Fitting a minibinder to a DUF2750 domain-containing protein

How do you cover a surface that mixes oily side chains, aromatic rings and negative charges? Nonpolar groups benefit from burial, while polar groups shut away from water need new partners. An 88-residue minibinder faces that problem on our target, a DUF2750 domain-containing protein from Alteromonadaceae. Every structure here, and every gain, loss or tie, is computed rather than measured.

The target sequence: MATAIPTDVETLIENIRIEQFWWDGVQIKIPFHCVYACIPNPVADEWKLINGVKVPLIRVDKYLIPLWDPFHQNMSEMPKLAVVISHHKGNQFGLFAYPADHIDEHIMLSYDEWFETQSSFQ

The starting binder: NFLSRSSIIINLLIAIFKEVIQKLMGDNKEVIELYRELEEFIERKGSSPEEIYEFIKKSLEKVFKEKNIDEESAEKVIKKLKKLKDFQ

The predicted pose of the binder on its target:
Amino acid sequence: MATAIPTDVETLIENIRIEQFWWDGVQIKIPFHCVYACIPNPVADEWKLINGVKVPLIRVDKYLIPLWDPFHQNMSEMPKLAVVISHHKGNQFGLFAYPADHIDEHIMLSYDEWFETQSSFQ
Amino acid sequence: NFLSRSSIIINLLIAIFKEVIQKLMGDNKEVIELYRELEEFIERKGSSPEEIYEFIKKSLEKVFKEKNIDEESAEKVIKKLKKLKDFQ
Repeated sequence: MATAIPTDVETLIENIRIEQFWWDGVQIKIPFHCVYACIPNPVADEWKLINGVKVPLIRVDKYLIPLWDPFHQNMSEMPKLAVVISHHKGNQFGLFAYPADHIDEHIMLSYDEWFETQSSFQ
Repeated sequence: NFLSRSSIIINLLIAIFKEVIQKLMGDNKEVIELYRELEEFIERKGSSPEEIYEFIKKSLEKVFKEKNIDEESAEKVIKKLKKLKDFQ
């Protein structure tokens, strides 16, 4: 007797949970599965000049990662939140963070809806 | 801009794989070994959505057969993963 795929799996493959957060009056949307952590009141371990931009580095677990202004502006002071994002760069796992003022409720989008809207971050 | 389209797709492929495996097999040492095999594959060979998809597809097909999952349901999952990797 054949067994059906659990409903939870069907939901996961049909829709993407999208985390939403605000920085400097702009809403930023990231798939939930890319969010590694949200850190309140992040503290810079050090600062580096990367491509002409002053970037704070914060410690997350064993990683020292950049907290990046998505608009490539100097970070004059630390934000209230750091949204830590995971990614694969080639064959290596990596982390970085975006600043945020606050986080809204998530939304659910289809894959088509998401990939039509994400070009603004590339 | 560190978060690429292919990185998002790879994260989603891995997440779906792990969720499906967890729902079908639970938590045991066979599942831990599957996750280790995926991690080793990514580190050595597969860093593109296509390569990750092919590995995941082969792994899931073995599990679907082992757990006697109906063909229609199994095909739905594989088709969605295929569509996902094609968004790159």

The binder meets the target mainly through its first and fourth helices and its loops. Each candidate is made from the best design so far, the parent, and compared with it.

The first candidate, R5L, ranks about level with the parent, which stays. The binder's arginine lies against the target's F115 and hydrogen-bonds to its backbone, whereas leucine only grazes the target's Q118. That bond appears dispensable.

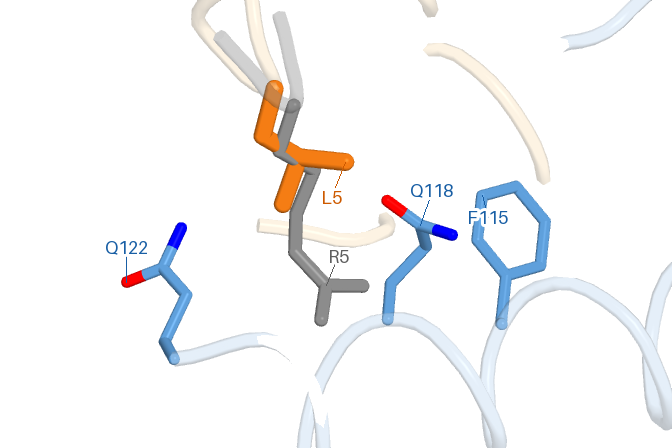
R5L near the target's F115, Q118 and Q122, with the old side chain gray, the new one orange and target residues blue. The close-ups each come from a single predicted structure, whose polar contacts are dashed; the discussion ignores those that don't recur across predictions.

With F55H and A74G, computed binding is essentially unchanged, and neither is kept. In helix 3, neither residue at position 55 holds a steady target contact. In helix 4, alanine and glycine alike just brush the target's I5.

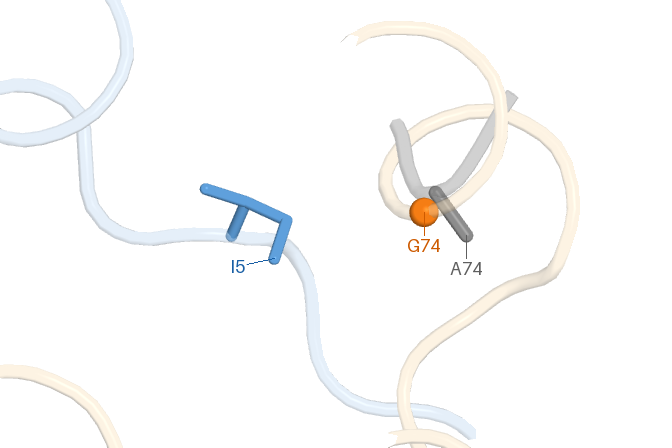
A74G beside the target's I5.

The candidate combining F2H, I8M, L16 in place of I16 (I16L) and V20I is predicted to bind more tightly and becomes the parent. In the opening loop, histidine keeps phenylalanine's contact with the target's F96, adds a hydrogen bond to its W68, and bonds through the backbone to its Y98. In helix 1, flexible methionine reaches past the target's C34 to P31 and W114. The binder's L16 trades the target's Y111 for its L12, and I20 settles against the target's V9. Broader coverage may explain the gain, but no single change can claim it.

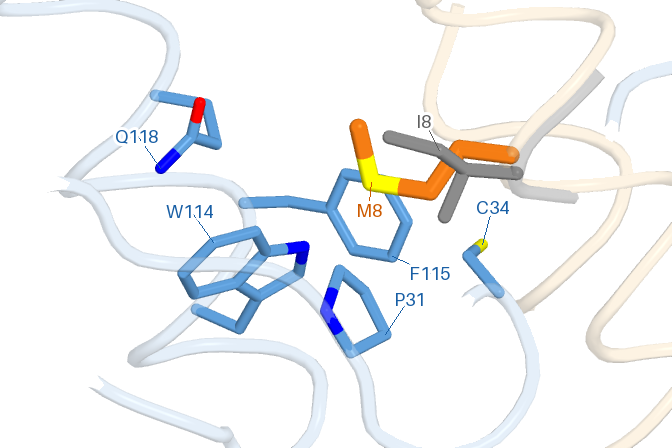
I8M among the target's P31, C34, W114, F115 and Q118.

V77E ranks far worse and is discarded. This helix 4 valine rests against the target's I5 and I13. Glutamate loses I13 and sits close to the target's E10, so the likely cost is a negative charge placed both on a nonpolar patch and beside another acid.

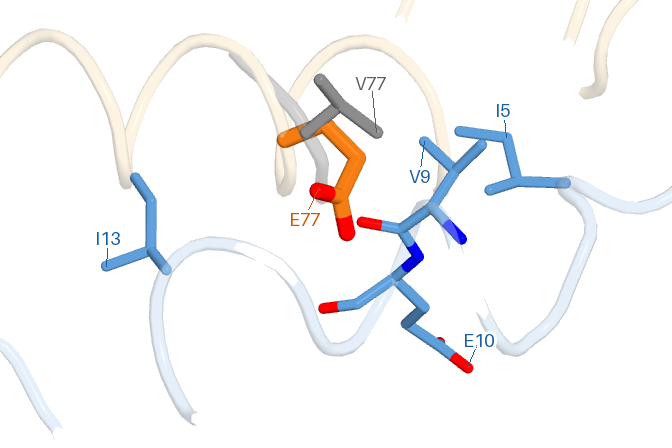
V77E with the target's I5, V9, E10 and I13.

Computed binding goes up with A15G, which is carried forward. Removing the methyl group leaves this helix 1 position scarcely touching the target's H33, while the binder's L16 gains contact with the target's Y111. Glycine usually destabilizes a helix, but the extra room may let this one seat better.

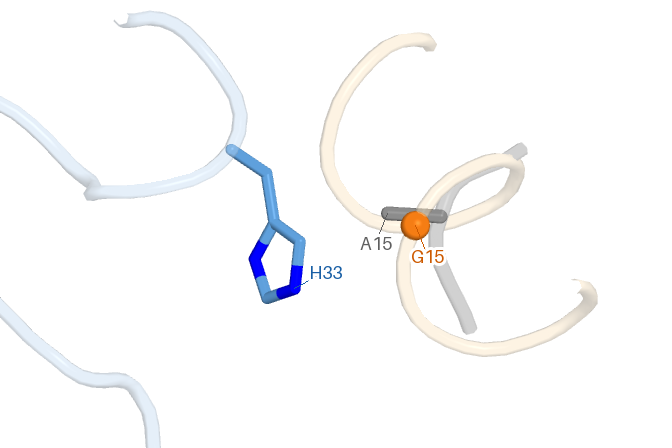
A15G next to the target's H33.

M8I with F87V ranks about the same, so the parent stands. Isoleucine keeps only the target's C34, and valine, at the end of helix 4, keeps the target's F115 while releasing Y111 and D112. The contacts shrink at no evident cost.

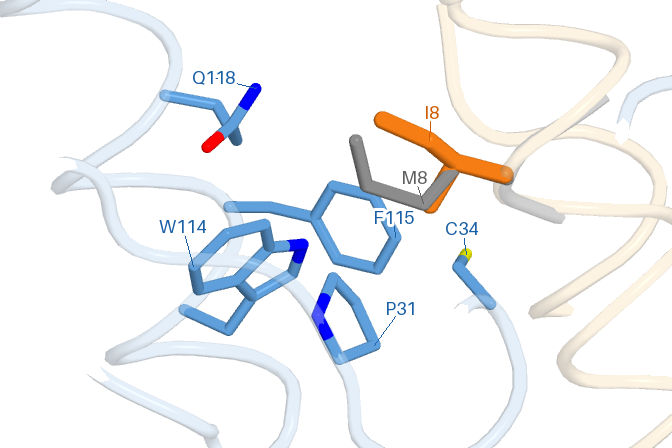
M8I with the target's P31, C34, W114, F115 and Q118.

L12V together with K76R is more likely to bind, by the model, and becomes the new parent. The smaller valine in helix 1 stays against the target's I16 and H33 and exchanges F115 for P31. In helix 4, arginine forms a salt bridge with the target's E10, which lysine hardly reached. Either a better fit or the charge pairing could be responsible.

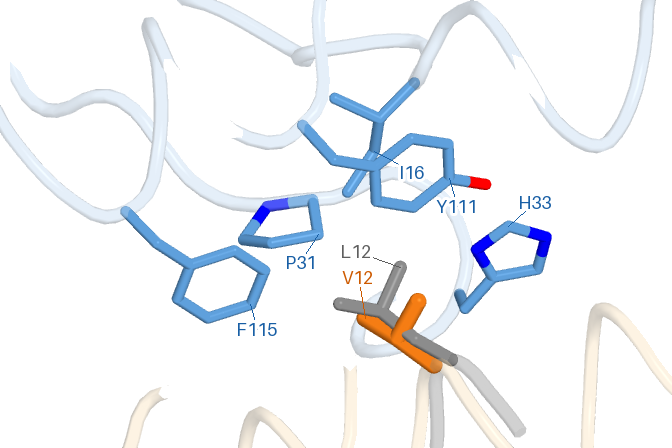
L12V among the target's I16, P31, H33, Y111 and F115.

Next come I10V and V12I, which leave computed binding about where it was and are not retained. The binder's V10 still meets the target's H88, and its I12 adds the target's Y111 and F115. Elsewhere, the binder's R5 and N11 each give up a hydrogen bond, perhaps offsetting the added contact.

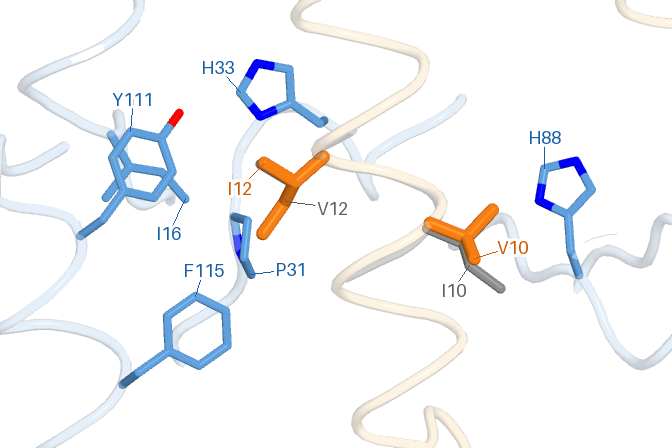
V12I and I10V with the target's I16, P31, H33, H88, Y111 and F115.

N1G with R76E ties with the parent, which remains. The binder's first residue makes only glancing contact either way. Glutamate at 76 gives up the salt bridge to the target's E10 and approaches its negative E14. Tolerance of this charge reversal suggests that the bridge is not essential.

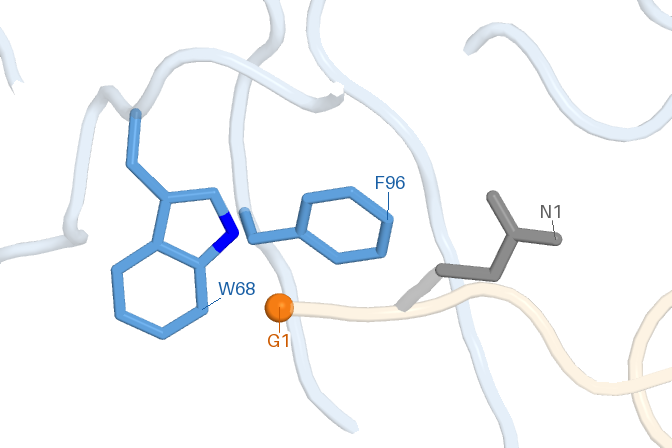
N1G near the target's W68 and F96, with the old binder laid onto the new pose.

F87V on its own makes no real difference to the ranking and is left behind. Valine again holds the target's F115 but lets go of Y111 and D112. A large ring seems optional at this end of the binder.

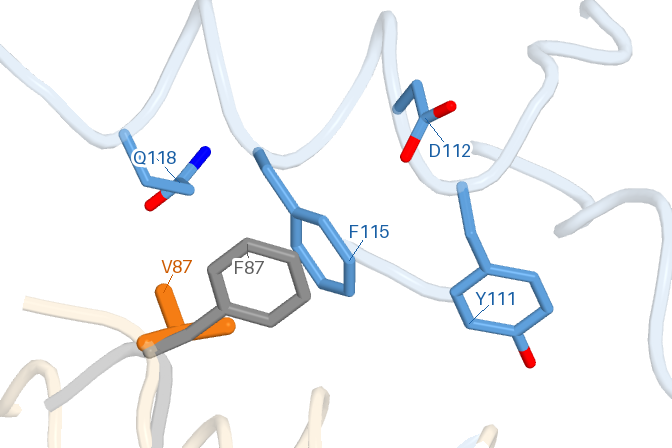
F87V with the target's Y111, D112, F115 and Q118.

A candidate carrying G15T, V77W, K83N and L84E is predicted to bind much more weakly and is dropped. Threonine fills the space beside the target's H33, and tryptophan spreads over its I5, V9, E10 and I13. In helix 4, asparagine loses lysine's salt bridge to the target's D112, and glutamate abandons leucine's contacts with the target's Y111 and F115. Crowding and lost nonpolar burial are both plausible, though the changes cannot be separated.

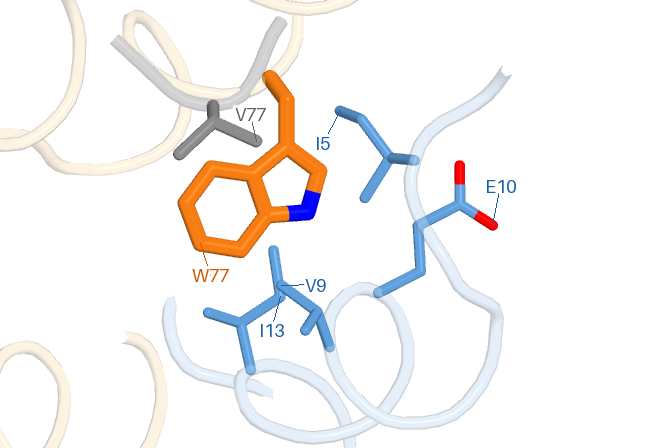
V77W with the target's I5, V9, E10 and I13, the old binder laid onto the new pose.

Pairing E19R with L84F sends computed binding sharply down, and the parent stays. In helix 1, arginine still lies along the target's L12 but loses glutamate's hydrogen bond to its H33. Phenylalanine meets the target's Y111 and F115 as leucine does, while the binder's nearby F87 loses that tyrosine. The lost bond, the added bulk or both may be at fault.

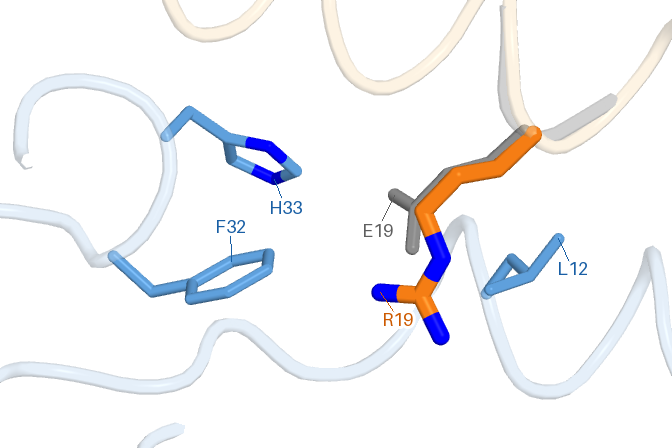
E19R near the target's L12, F32 and H33.

R5Q and D70L together have little effect on the ranking and are not adopted. Glutamine loses the bond to the target's F115 backbone. In the loop before helix 4, leucine adds contact with the target's A2, T3 and A4. The backbone hydrogen bond to the target's T3 survives, as it needs no particular side chain.

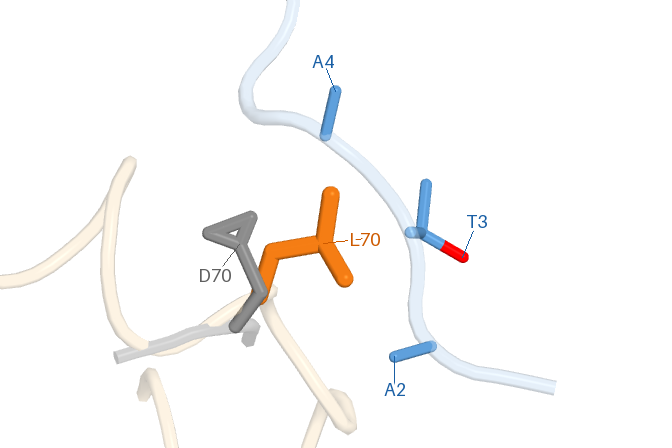
D70L alongside the target's A2, T3 and A4.

E19R alone ranks lower and is set aside. Contact with the target's L12 again persists while the bond to its H33 goes. Glutamate can accept a hydrogen bond from histidine and arginine's side chain cannot, which likely explains the decline. The steeper fall with L84F suggests that phenylalanine carries its own penalty.

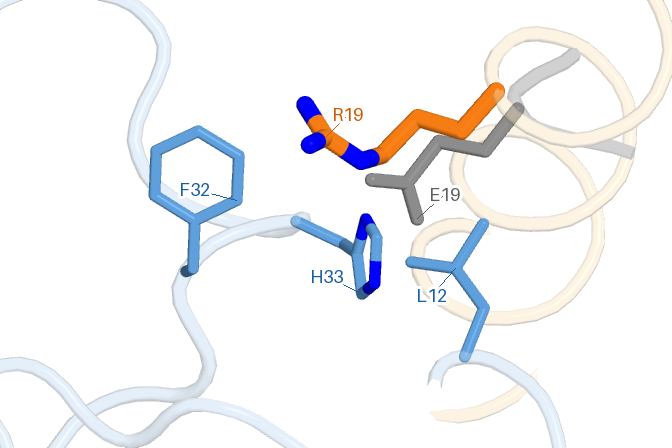
E19R with the target's L12, F32 and H33.

For L3Y with E43S, computed binding holds steady, and so does the parent. In the opening loop, tyrosine keeps leucine's contacts with the target's I30, C34, I85 and H87, adds F96, and hydrogen-bonds to the backbone of S86. The binder's N11 meanwhile loses a bond to that serine. Position 43, in helix 2, bonds to the target's N91 through its backbone, which serine does as readily as glutamate.

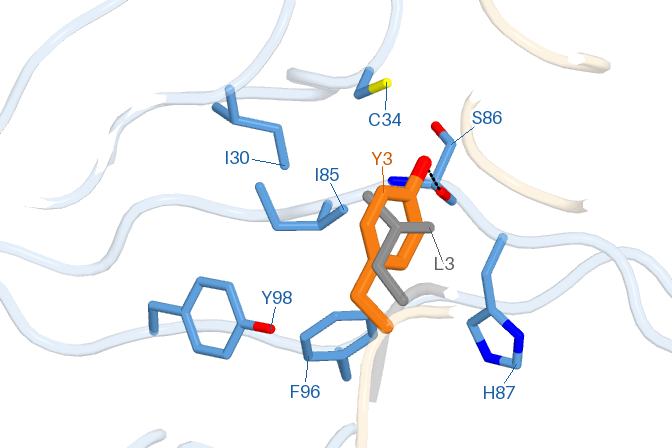
L3Y among the target's I30, C34, I85, S86, H87, F96 and Y98.

The combination of V12N, K23Y, N68W and D70Y is far less likely to bind, by the model, and is rejected. Polar asparagine at 12 loses the target's I16 and P31, and tyrosine at 23 cannot replace lysine's salt bridge to the target's D8. The new loop aromatics preserve the backbone bonds to the target's T3, but tryptophan drops the bond to its M1. The helix 1 losses are reasonable suspects, though neither is tested alone.

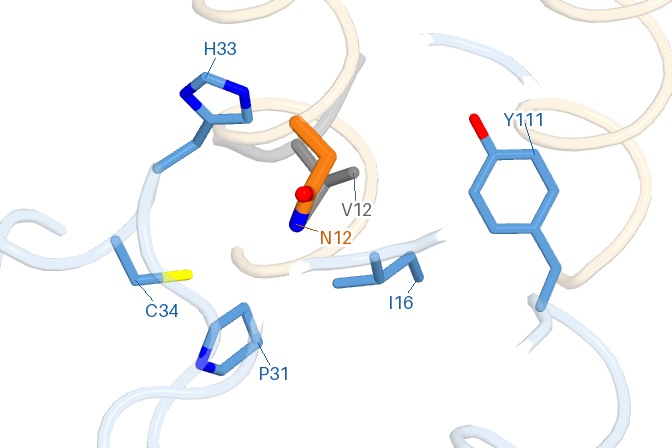
V12N with the target's I16, P31, H33, C34 and Y111.

H2Y, I9M, N68D and L84Y together rank far lower and are not kept. Tyrosine at 2 has no lasting target contact, forfeiting histidine's hold on the target's W68, F96 and Y98. Methionine still meets the target's F115, while aspartate loses the bond to its M1. Tyrosine at 84 leaves the target's F115 for its I16 and the backbone of its I13. Several of these losses could contribute.

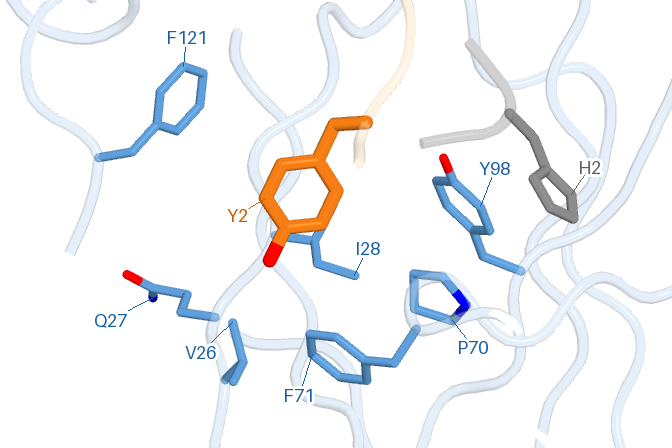
H2Y with the target's V26, Q27, I28, P70, F71, Y98 and F121, the old binder laid onto the new pose.

With D70N and L84H, computed binding goes down steeply, leaving the parent in place. Asparagine retains the backbone bond to the target's T3, and histidine still touches its Y111 and F115, so these contacts do not explain the fall. Since position 70 accepts leucine in an earlier candidate, suspicion falls on the polar ring at 84, without proof.

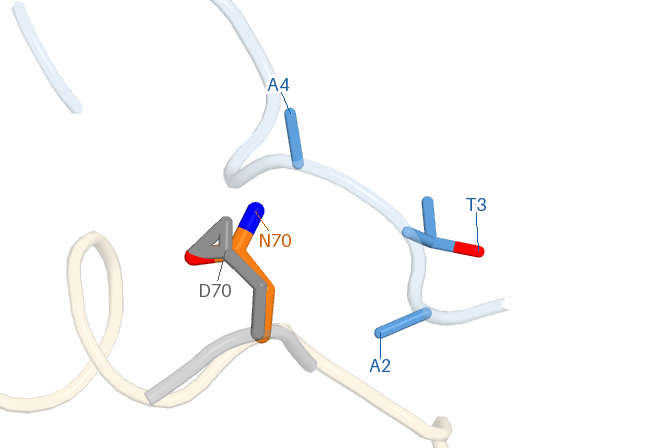
D70N beside the target's A2, T3 and A4.

The best design carries F2H, I8M, L12V, A15G, I16L, V20I and K76R. It ranks far above the start and has a confidently predicted interface.

Its sequence: NHLSRSSMIINVLIGLFKEIIQKLMGDNKEVIELYRELEEFIERKGSSPEEIYEFIKKSLEKVFKEKNIDEESAERVIKKLKKLKDFQ

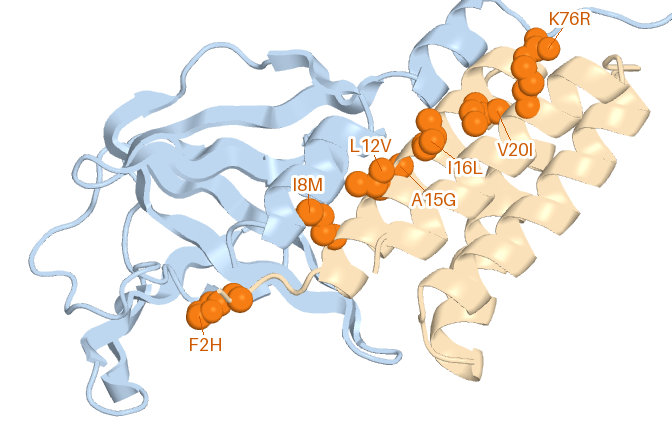
The final complex, with the target pale blue, the binder pale orange and side chains that differ from the start as orange spheres.

The predictions favor modest nonpolar side chains at the heart of this interface: valine or isoleucine at binder position 12 against the target's I16 and P31, valine at 77 against its I5 and I13, and leucine at 84 against its Y111 and F115. Every candidate replacing L84 ranks far worse, although each carries other changes too. Facing the target's H33, the model prefers glycine at binder position 15 and glutamate at 19.

Around that core, the favored design keeps histidine at 2 by the target's W68, leucine at 3 by its I85, and lysines at 23 and 83 opposite its D8 and D112, though their individual contributions remain untested. Binder positions 5, 8, 70, 76 and 87 appear more forgiving. The predictions argue most clearly against glutamate at 77 and arginine at 19, and more tentatively against a polar residue at 12 or a ring or acid at 84.